Redesigning an antibody against a dynein light chain

The antibody covers a patch of dynein light chain from Sarcocystidae made of a strand near the amino terminus, the loop and helix that follow, and the edge of neighbouring strands. All structures and binding effects here come from models, and none is an experimental finding.

Target: MSLAKPVVRQADMDPAEVDFFINEATQALEICSTEQAVATYLKQQIQKRAEGAGGSTAWHVIVGRNFASNLTHETDHYLYFYIGQTGFLVWRTP

Starting antibody Fv: VH: QVQLQQSGPELEKPGASVKISCKASGYTIADHYMNWVKQSHGKSLEWIGLIKESIEFISYNQKFRGKATLTVDKSSSTAYMDLLSLTSEDSAVYFCARSDKLTSALDYWGSGTPVTVSS VL: DIELTQSPAIMSASPGEKVTMTCSASSSVSSVHWYQQKSGTSPKRWIYDTSNLASGVPGRFSGSGSGNSYSLTISSVEAEDDATYYCQQTHKLPLTFGSGTKVEIK

This is the structural model for those sequences.
């Protein structure tokens, strides 16, 4: 399957985490049929990774096509990207 | 065999621009973070920024915003760094270096490109 | 930015001596990497993820540490170890290097 190229719009995040989130979002789009299911899947994978590393699990995910946001996040824990026309916004709070 | 082959030494005048190349072989350049590092004589290494073409991600050290521009041409397997509005402070050796996917350590380095700015 | 402070800046050693250099981070990091640079050459990956030796690195080198405090030890220095050693963190952007420890072999 030829998936649309991921495009990072804005990032305040470690490169390794950027790679992880994009890979999981790509997989979510392959196996989930709704934007809600994609968001749920991605949040679950992110929280599982965070728990295994002993970090915060207060992660949040928005998935959709046409949205704007204004939010406060922890430094180094914000990622906004697209895969095709699907936008992803991921961030962490204390 | 992974190799990073950098362009040769540059001698430029203040106010000029220079474009340094870093040709990658032995792997797919677009799929790894490519870093650029500045080393001034007698000084430590300074990270300039990184680029990963496959996800269109570029991150710059704040100190080098407006000074450096990073690009990748995947068809020629070459990373580039443009240095703008050169001053004597830009005289240094510039390295490209690849991030290892597993550890993020810089596992392969180019030979370095000396840039000398004089009038 | 996470500052990495290396100590000492310069050290001299005779062949066979044990040397230890340190890398202190201004905030906790998950690991550090070490690079060896000989005069006029590119840095080489030497130790990654705190304690793993890169391919071809002699067994007399070791790395240890956690959190804010890391070290590189050479159990019995040899003439070829004359170089500058840099630590680096890749935990948070911007990526940062220590100022280096120059090891001079007498």
């Amino acid at each position: 399957m030829s998936l649309a190229k991921p495009v990072v719009r804005q990032a305040d995040m470690d490169p390794a985490e950027v790679d992880f989130f994009i890979n999981e979002a790509t997989q979510a789009l392959e196996i989930c049929s709704t934007e809600q299911a994609v968001a749920t899947y991605l949040k679950q994978q992110i929280q599982k990774r965070a728990e295994g590393a002993g970090g915060s699990t207060a992660w949040h995910v928005i998935v959709g096509r046409n949205f704007a946001s204004n939010l406060t996040h922890e430094t180094d824990h914000y990622l906004y990207f697209y895969i095709g026309q699907t936008g992803f916004l991921v961030w962490r709070t204390p | 065999q992974v190799q990073l082959q950098q362009s040769g030494p540059e001698l430029e005048k203040p106010g000029a621009s220079v474009k340094i190349s870093c040709k990658a072989s032995g792997y797919t350049i677009a799929d790894h973070y490519m870093n650029w590092v500045k080393q001034s004589h007698g000084k430590s290494l300074e990270w300039i920024g990184l680029i990963k073409e496959s996800i269109e991600f570029i991150s710059y050290n704040q100190k080098f915003r407006g000074k450096a521009t990073l690009t990748v041409d995947k068809s020629s397997s070459t990373a580039y760094m443009d240095l703008l509005s050169l001053t004597s402070e830009d005289s240094a050796v510039y390295f490209c270096a690849r991030s290892d996917k597993l550890t993020s350590a810089l596992d392969y380095w180019g030979s370095g490109t000396p840039v000398t700015v004089s009038s | 930015d996470i500052e990495l402070t290396q100590s000492p800046a310069i050290m001299s050693a005779s062949p066979g001596e044990k040397v230890t250099m340190t890398c202190s981070a201004s905030s906790s990091v998950s690991s550090v990497h070490w690079y060896q640079q000989k005069s006029g050459t590119s840095p080489k990956r030497w130790i990654y993820d705190t304690s793993n030796l890169a391919s071809g690195v002699p067994g007399r080198f070791s790395g240890s540490g956690s959190g804010n405090s890391y070290s590189l030890t050479i159990s019995s220095v040899e003439a070829e170890d004359d170089a500058t050693y840099y630590c680096q963190q890749t935990h948070k952007l911007p990526l940062t290097f220590g100022s280096g420890t120059k090891v001079e072999i007498k």

Numbering runs sequentially along each chain. Antibody residues are marked heavy or light, and unmarked residues are the target's. Initially, heavy CDR-H2 lies along K5 to V8, heavy Y33 and heavy K52 engage D19 on the helix, and light K92 pairs with D76. Each mutant is made from, and compared with, the incumbent, the best design so far.

Mutant 1. Problem: What follows from heavy Y to W at position 33 (CDR-H1) and light H to Y at position 91 (CDR-L3)? Solution: A predicted gain, and a new incumbent. Heavy W33 keeps the tyrosine's hydrogen bonds to D19 and the P15 backbone, while its packing moves from D19 to V18. Light H91 only grazed D14, whereas the tyrosine pairs backbones with it, rests against H77 and hydrogen-bonds to H77 and R92. The pose shifts, and heavy S104 gains hydrogen bonds to D14 and A16. Either mutation could be responsible.

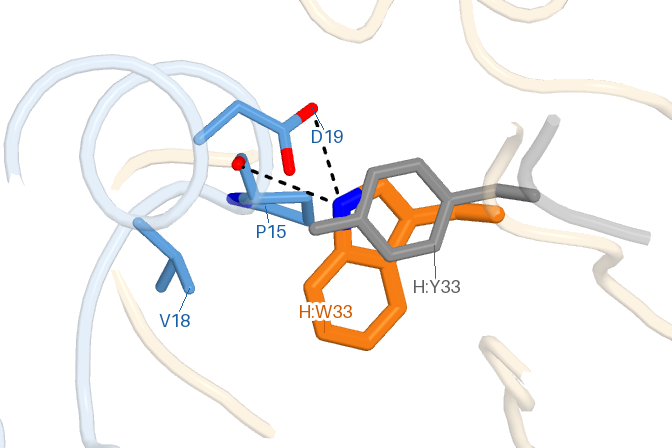
Heavy Y to W at position 33 beside P15, V18 and D19, with the old side chain gray, the new orange and the target blue. Dashes in these pictures mark polar contacts in a single prediction; some don't hold up in repeat predictions, and the text doesn't count them.

Mutant 2. Problem: What about heavy I to F at position 55 (CDR-H2) with light T to L at position 90 (CDR-L3)? Solution: Predicted binding is essentially unchanged, so the incumbent stays. The phenylalanine adds V18 to the isoleucine's packing against P6, V8 and I22, but the leucine cannot make the threonine's hydrogen bond to D14. The two effects may cancel.

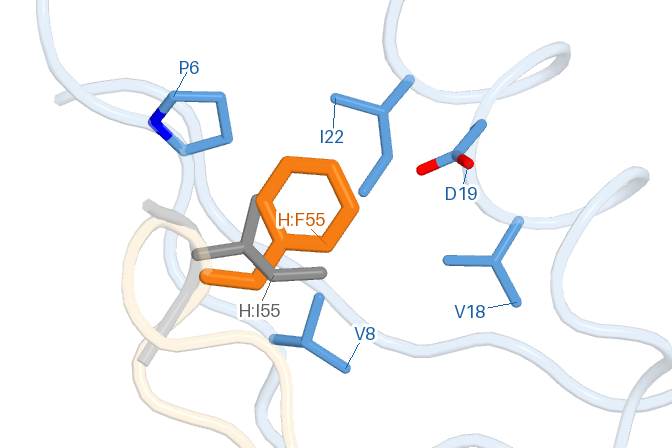
Heavy I to F at position 55 among P6, V8, V18, D19 and I22.

Mutant 3. Problem: How does heavy E to I at position 53 fare with light L to G at position 95? Solution: The predicted loss is large, and neither is kept. No reliable pose emerges, so any explanation is tentative. Isoleucine cannot reproduce the glutamate's salt bridge to K5, and glycine removes a side chain that brushed P15.

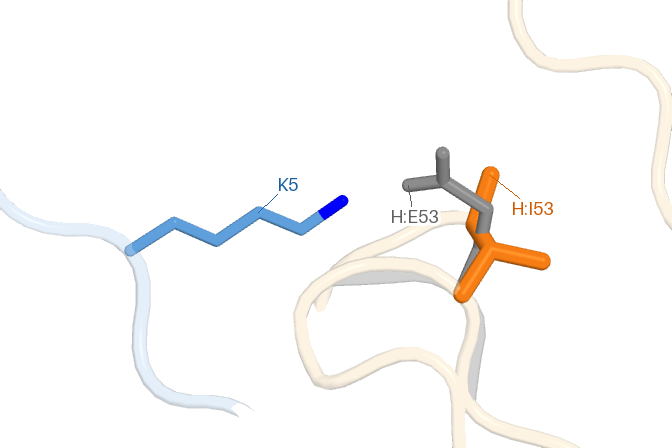
Heavy E to I at position 53 near K5, with the mutant laid onto the earlier pose.

Mutant 4. Problem: What comes of heavy S to L at position 104 (CDR-H3) and light L to V at position 95? Solution: The mutant underperforms badly in silico and is dropped. Its placement is uncertain. The serine hydrogen-bonded to D14 and the A16 backbone, a polar setting that probably suits leucine poorly, though the valine may also contribute.

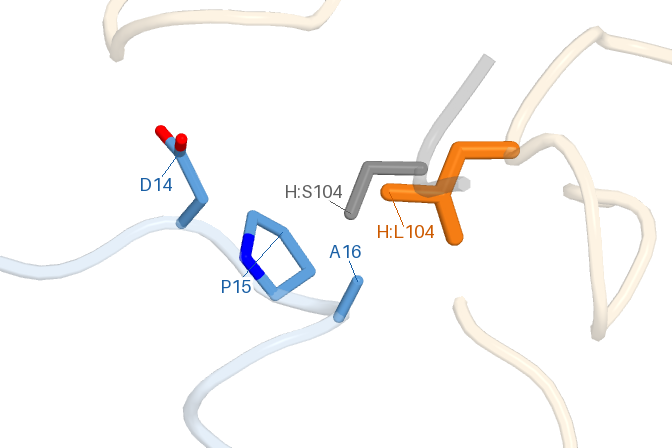
Heavy S to L at position 104 beside D14, P15 and A16.

Mutant 5. Problem: What happens with heavy L to Y at position 50, heavy K to L at position 101 and light L to F at position 93? Solution: The modelled interface deteriorates sharply, leaving the incumbent in place. All three original residues met the target only faintly, so lost contacts explain little. The larger rings might crowd the interface, but there is no dependable pose to check.

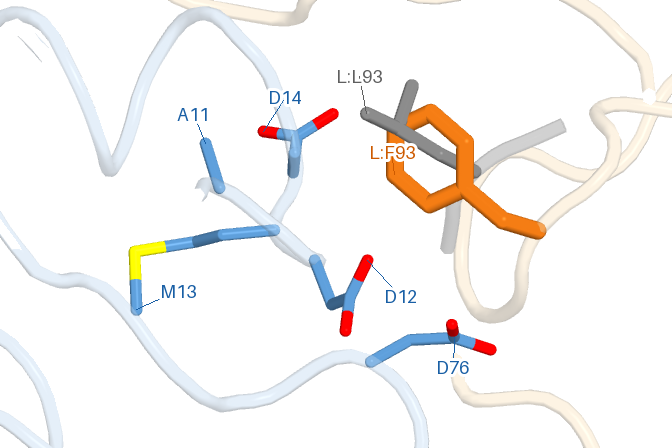
Light L to F at position 93 near A11, D12, M13, D14 and D76.

Mutant 6. Problem: What is the effect of heavy F to L at position 57, K to F at position 101 and S to G at position 104? Solution: The set is expected to reduce affinity greatly and is discarded. The model cannot place this mutant with confidence. It gives up both a ring lying against V8, Q10 and A11 and the serine hydroxyl, and either loss could matter.

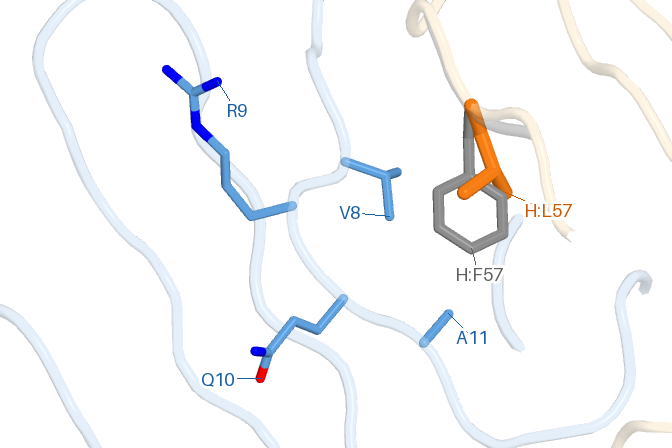
Heavy F to L at position 57 near V8 through A11, with the mutant laid onto the earlier pose.

Mutant 7. Problem: How do heavy I to F at position 55, F to W at position 57 and S to W at position 104 perform? Solution: The mutant is predicted to bind far more weakly and is set aside. Its pose is unresolved. Since heavy F55 was tolerated in mutant 2, suspicion falls on the bulky tryptophans, one replacing the ring on the strand and the other the hydrogen-bonding serine.

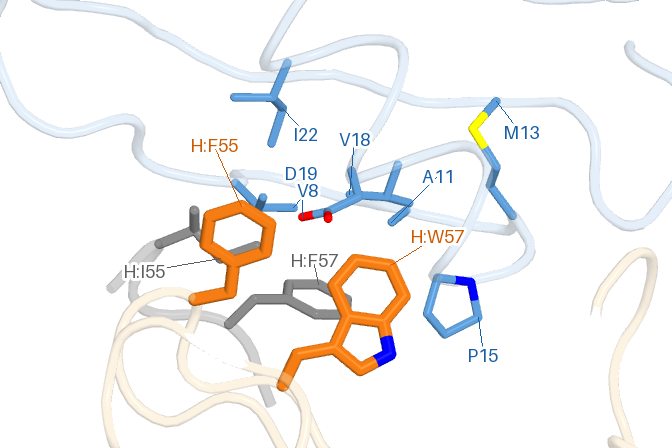
Heavy I to F at position 55 and F to W at position 57, with target residues including V8, A11, V18 and I22.

Mutant 8. Problem: What results from heavy L to I at position 50 and S to Y at position 54, both in CDR-H2? Solution: The modelled interface improves greatly, and this becomes the incumbent. Two glancing contacts turn into real packing, heavy I50 against P15 and heavy Y54 against K5 and P6. A flat ring plausibly suits proline and the hydrocarbon stem of lysine. Light L93 also gains a backbone hydrogen bond with D12. The mutations' separate shares are unknown.

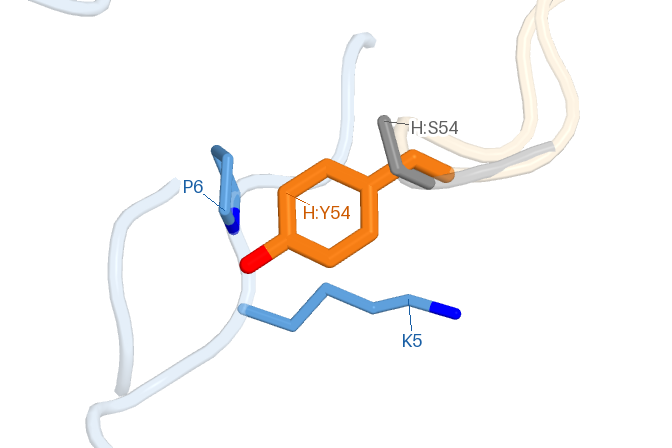
Heavy S to Y at position 54 beside K5 and P6.

Mutant 9. Problem: What follows from heavy E to Y at position 56 and S to H at position 104? Solution: A steep predicted loss rules out the pair. No trustworthy pose is found. The glutamate lay against K5 and V7 and formed a salt bridge with K5, which neutral tyrosine cannot do, while histidine may be too large for the serine's place.

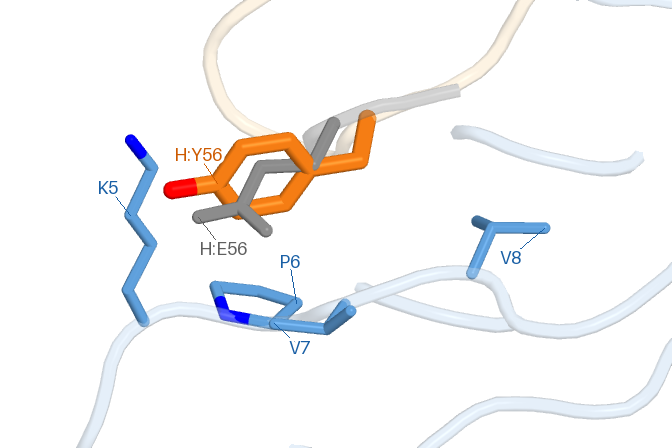
Heavy E to Y at position 56 near K5, P6, V7 and V8.

Mutant 10. Problem: What about heavy Y to D at position 54 with light K to H at position 92? Solution: In silico the mutant underperforms by a wide margin, and the incumbent holds. The binding mode is uncertain. Aspartate could attract K5 but lacks the ring that covered K5 and P6. Light K92 only skimmed D12, M13 and D76 in the incumbent, so its role is unclear.

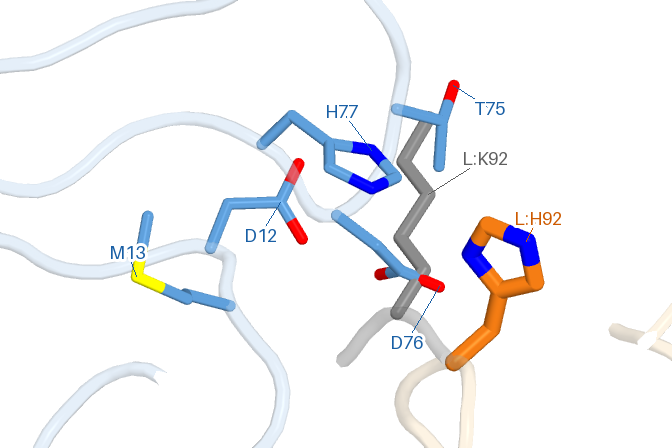
Light K to H at position 92 near D12, M13, T75, D76 and H77.

Mutant 11. Problem: How does heavy W to Y at position 33 fare with light Y to K at position 91? Solution: It is predicted to bind more weakly, so both are rejected. Heavy Y33 retains the tryptophan's hydrogen bonds but loses V18. Light K91 merely grazes D14, giving up the tyrosine's contacts with H77 and R92, perhaps because lysine makes a poor neighbour for arginine. The pose shifts, and heavy S104 loses its bond to D14.

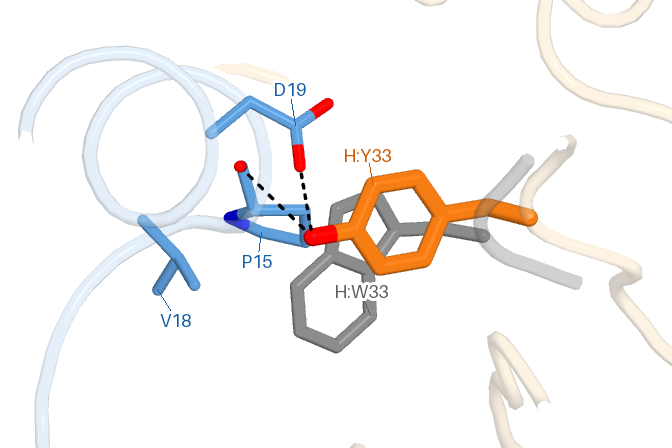
Heavy W to Y at position 33 beside P15, V18 and D19.

Mutant 12. Problem: What comes of heavy Y to S at position 54, heavy E to N at position 56 and light Y to K at position 91? Solution: Together they are expected to reduce affinity severely, and none is retained. All three new residues make only faint contact. The packing on K5 and P6, the glutamate's salt bridge and the links to H77 and R92 disappear. Heavy E53 picks up a salt bridge to K5, apparently too little to compensate.

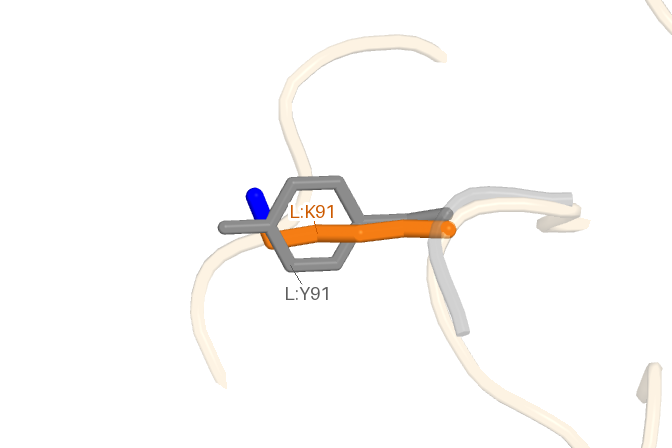
Light Y to K at position 91, with the old binder laid onto the new pose and no target residue close enough to draw.

Mutant 13. Problem: What happens with heavy Y to Q at position 54 and S to N at position 104? Solution: The predicted loss is large, and the incumbent remains. Both new side chains can hydrogen-bond, yet no convincing pose forms. Polarity alone may replace neither the ring on K5 and P6 nor the serine's compact fit beside D14 and A16.

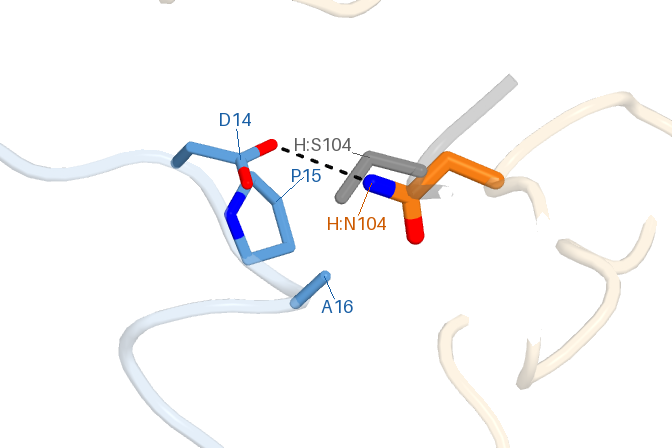
Heavy S to N at position 104 beside D14, P15 and A16.

Mutant 14. Problem: What is the effect of heavy I to Y at position 55, K to S at position 101 and L to Q at position 102? Solution: The mutant outperforms the incumbent in silico and replaces it. Heavy Y55 keeps the isoleucine's packing and backbone pairing with V8, extends to V18 and D19, and hydrogen-bonds to D19. The two CDR-H3 positions remain marginal contacts near A16. The tyrosine is thus the likeliest contributor, though it is not tested alone.

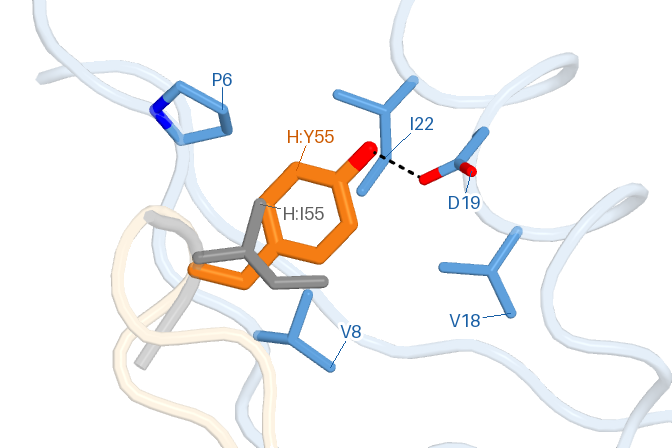
Heavy I to Y at position 55 among P6, V8, V18, D19 and I22.

Mutant 15. Problem: How do heavy Y to W at position 55 and light T to H at position 90 perform? Solution: The modelled interface deteriorates, and neither is adopted. Tryptophan covers the same residues as tyrosine but loses the hydrogen bond to D19. Histidine preserves the threonine's bond to D14 and adds packing, yet light Y91 loses its backbone pairing there and heavy S104 its bond to A16. The extra bulk may disturb these neighbours.

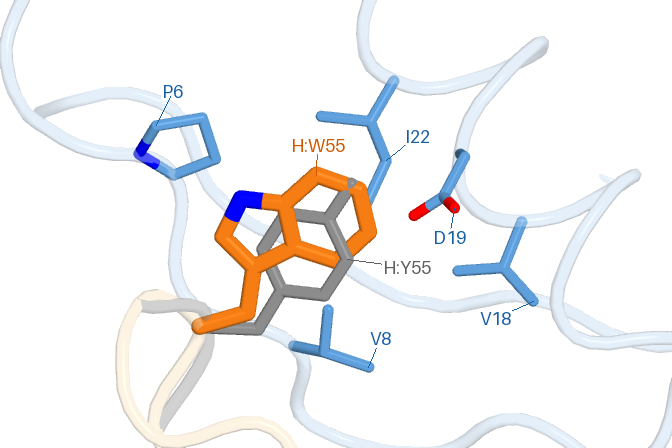
Heavy Y to W at position 55 among P6, V8, V18, D19 and I22.

Mutant 16. Problem: What results from heavy Y to F at position 55, heavy E to S at position 56 and light T to R at position 90? Solution: Predicted binding is much weaker, and the incumbent stands. Phenylalanine lacks the hydroxyl for D19, and serine forfeits the salt bridge to K5. Arginine turns the hydrogen bond with D14 into a salt bridge but sits near the like charge of R49. Light Y91 and light L93 also lose backbone hydrogen bonds.

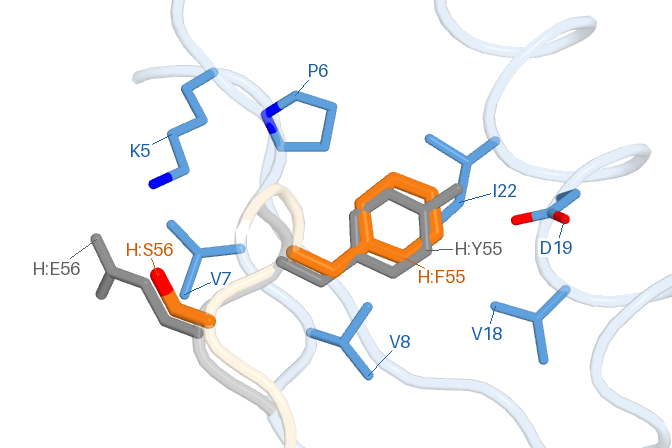
Heavy Y to F at position 55 and E to S at position 56, with K5 through V8, V18, D19 and I22.

The best design is mutant 14, which inherits the mutations of mutants 1 and 8. It has a confidently modelled interface and is predicted to bind far more tightly than the start.

Final antibody Fv: VH: QVQLQQSGPELEKPGASVKISCKASGYTIADHWMNWVKQSHGKSLEWIGIIKEYYEFISYNQKFRGKATLTVDKSSSTAYMDLLSLTSEDSAVYFCARSDSQTSALDYWGSGTPVTVSS VL: DIELTQSPAIMSASPGEKVTMTCSASSSVSSVHWYQQKSGTSPKRWIYDTSNLASGVPGRFSGSGSGNSYSLTISSVEAEDDATYYCQQTYKLPLTFGSGTKVEIK

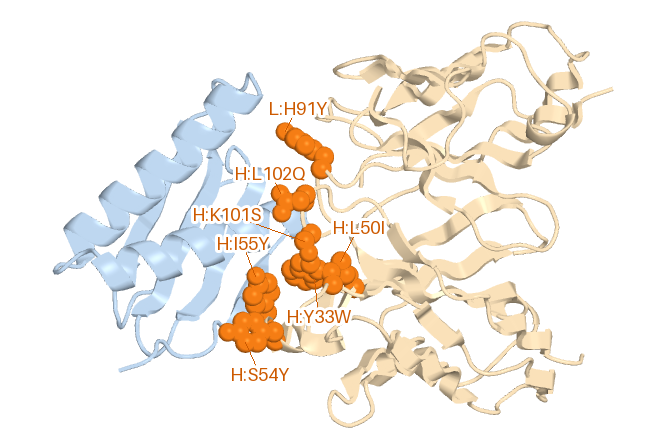
The final complex, with the target pale blue, the binder pale orange and side chains that differ from the start as orange spheres.

What does this target want? Because the mutations come in groups, each preference is an inference. Along the strand, the predictions favor aromatic rings at heavy positions 54 and 57 and a glutamate at heavy 56 to pair with K5. At the helix they favor side chains that both pack and hydrogen-bond to D19, namely heavy W33 and heavy Y55, with heavy K52 supplying a salt bridge and heavy I50 resting on P15. Around D14 they favor small hydroxyl residues, heavy S104 and light T90, while light Y91 reaches H77 and R92 and the backbone of light L93 bonds to D12.

The predictions argue against replacing heavy S104, removing the charge at heavy 56, trading heavy Y54 for a smaller polar residue, or putting lysine at light 91. Added bulk appears to help where it fills a loose contact and preserves the surrounding hydrogen bonds.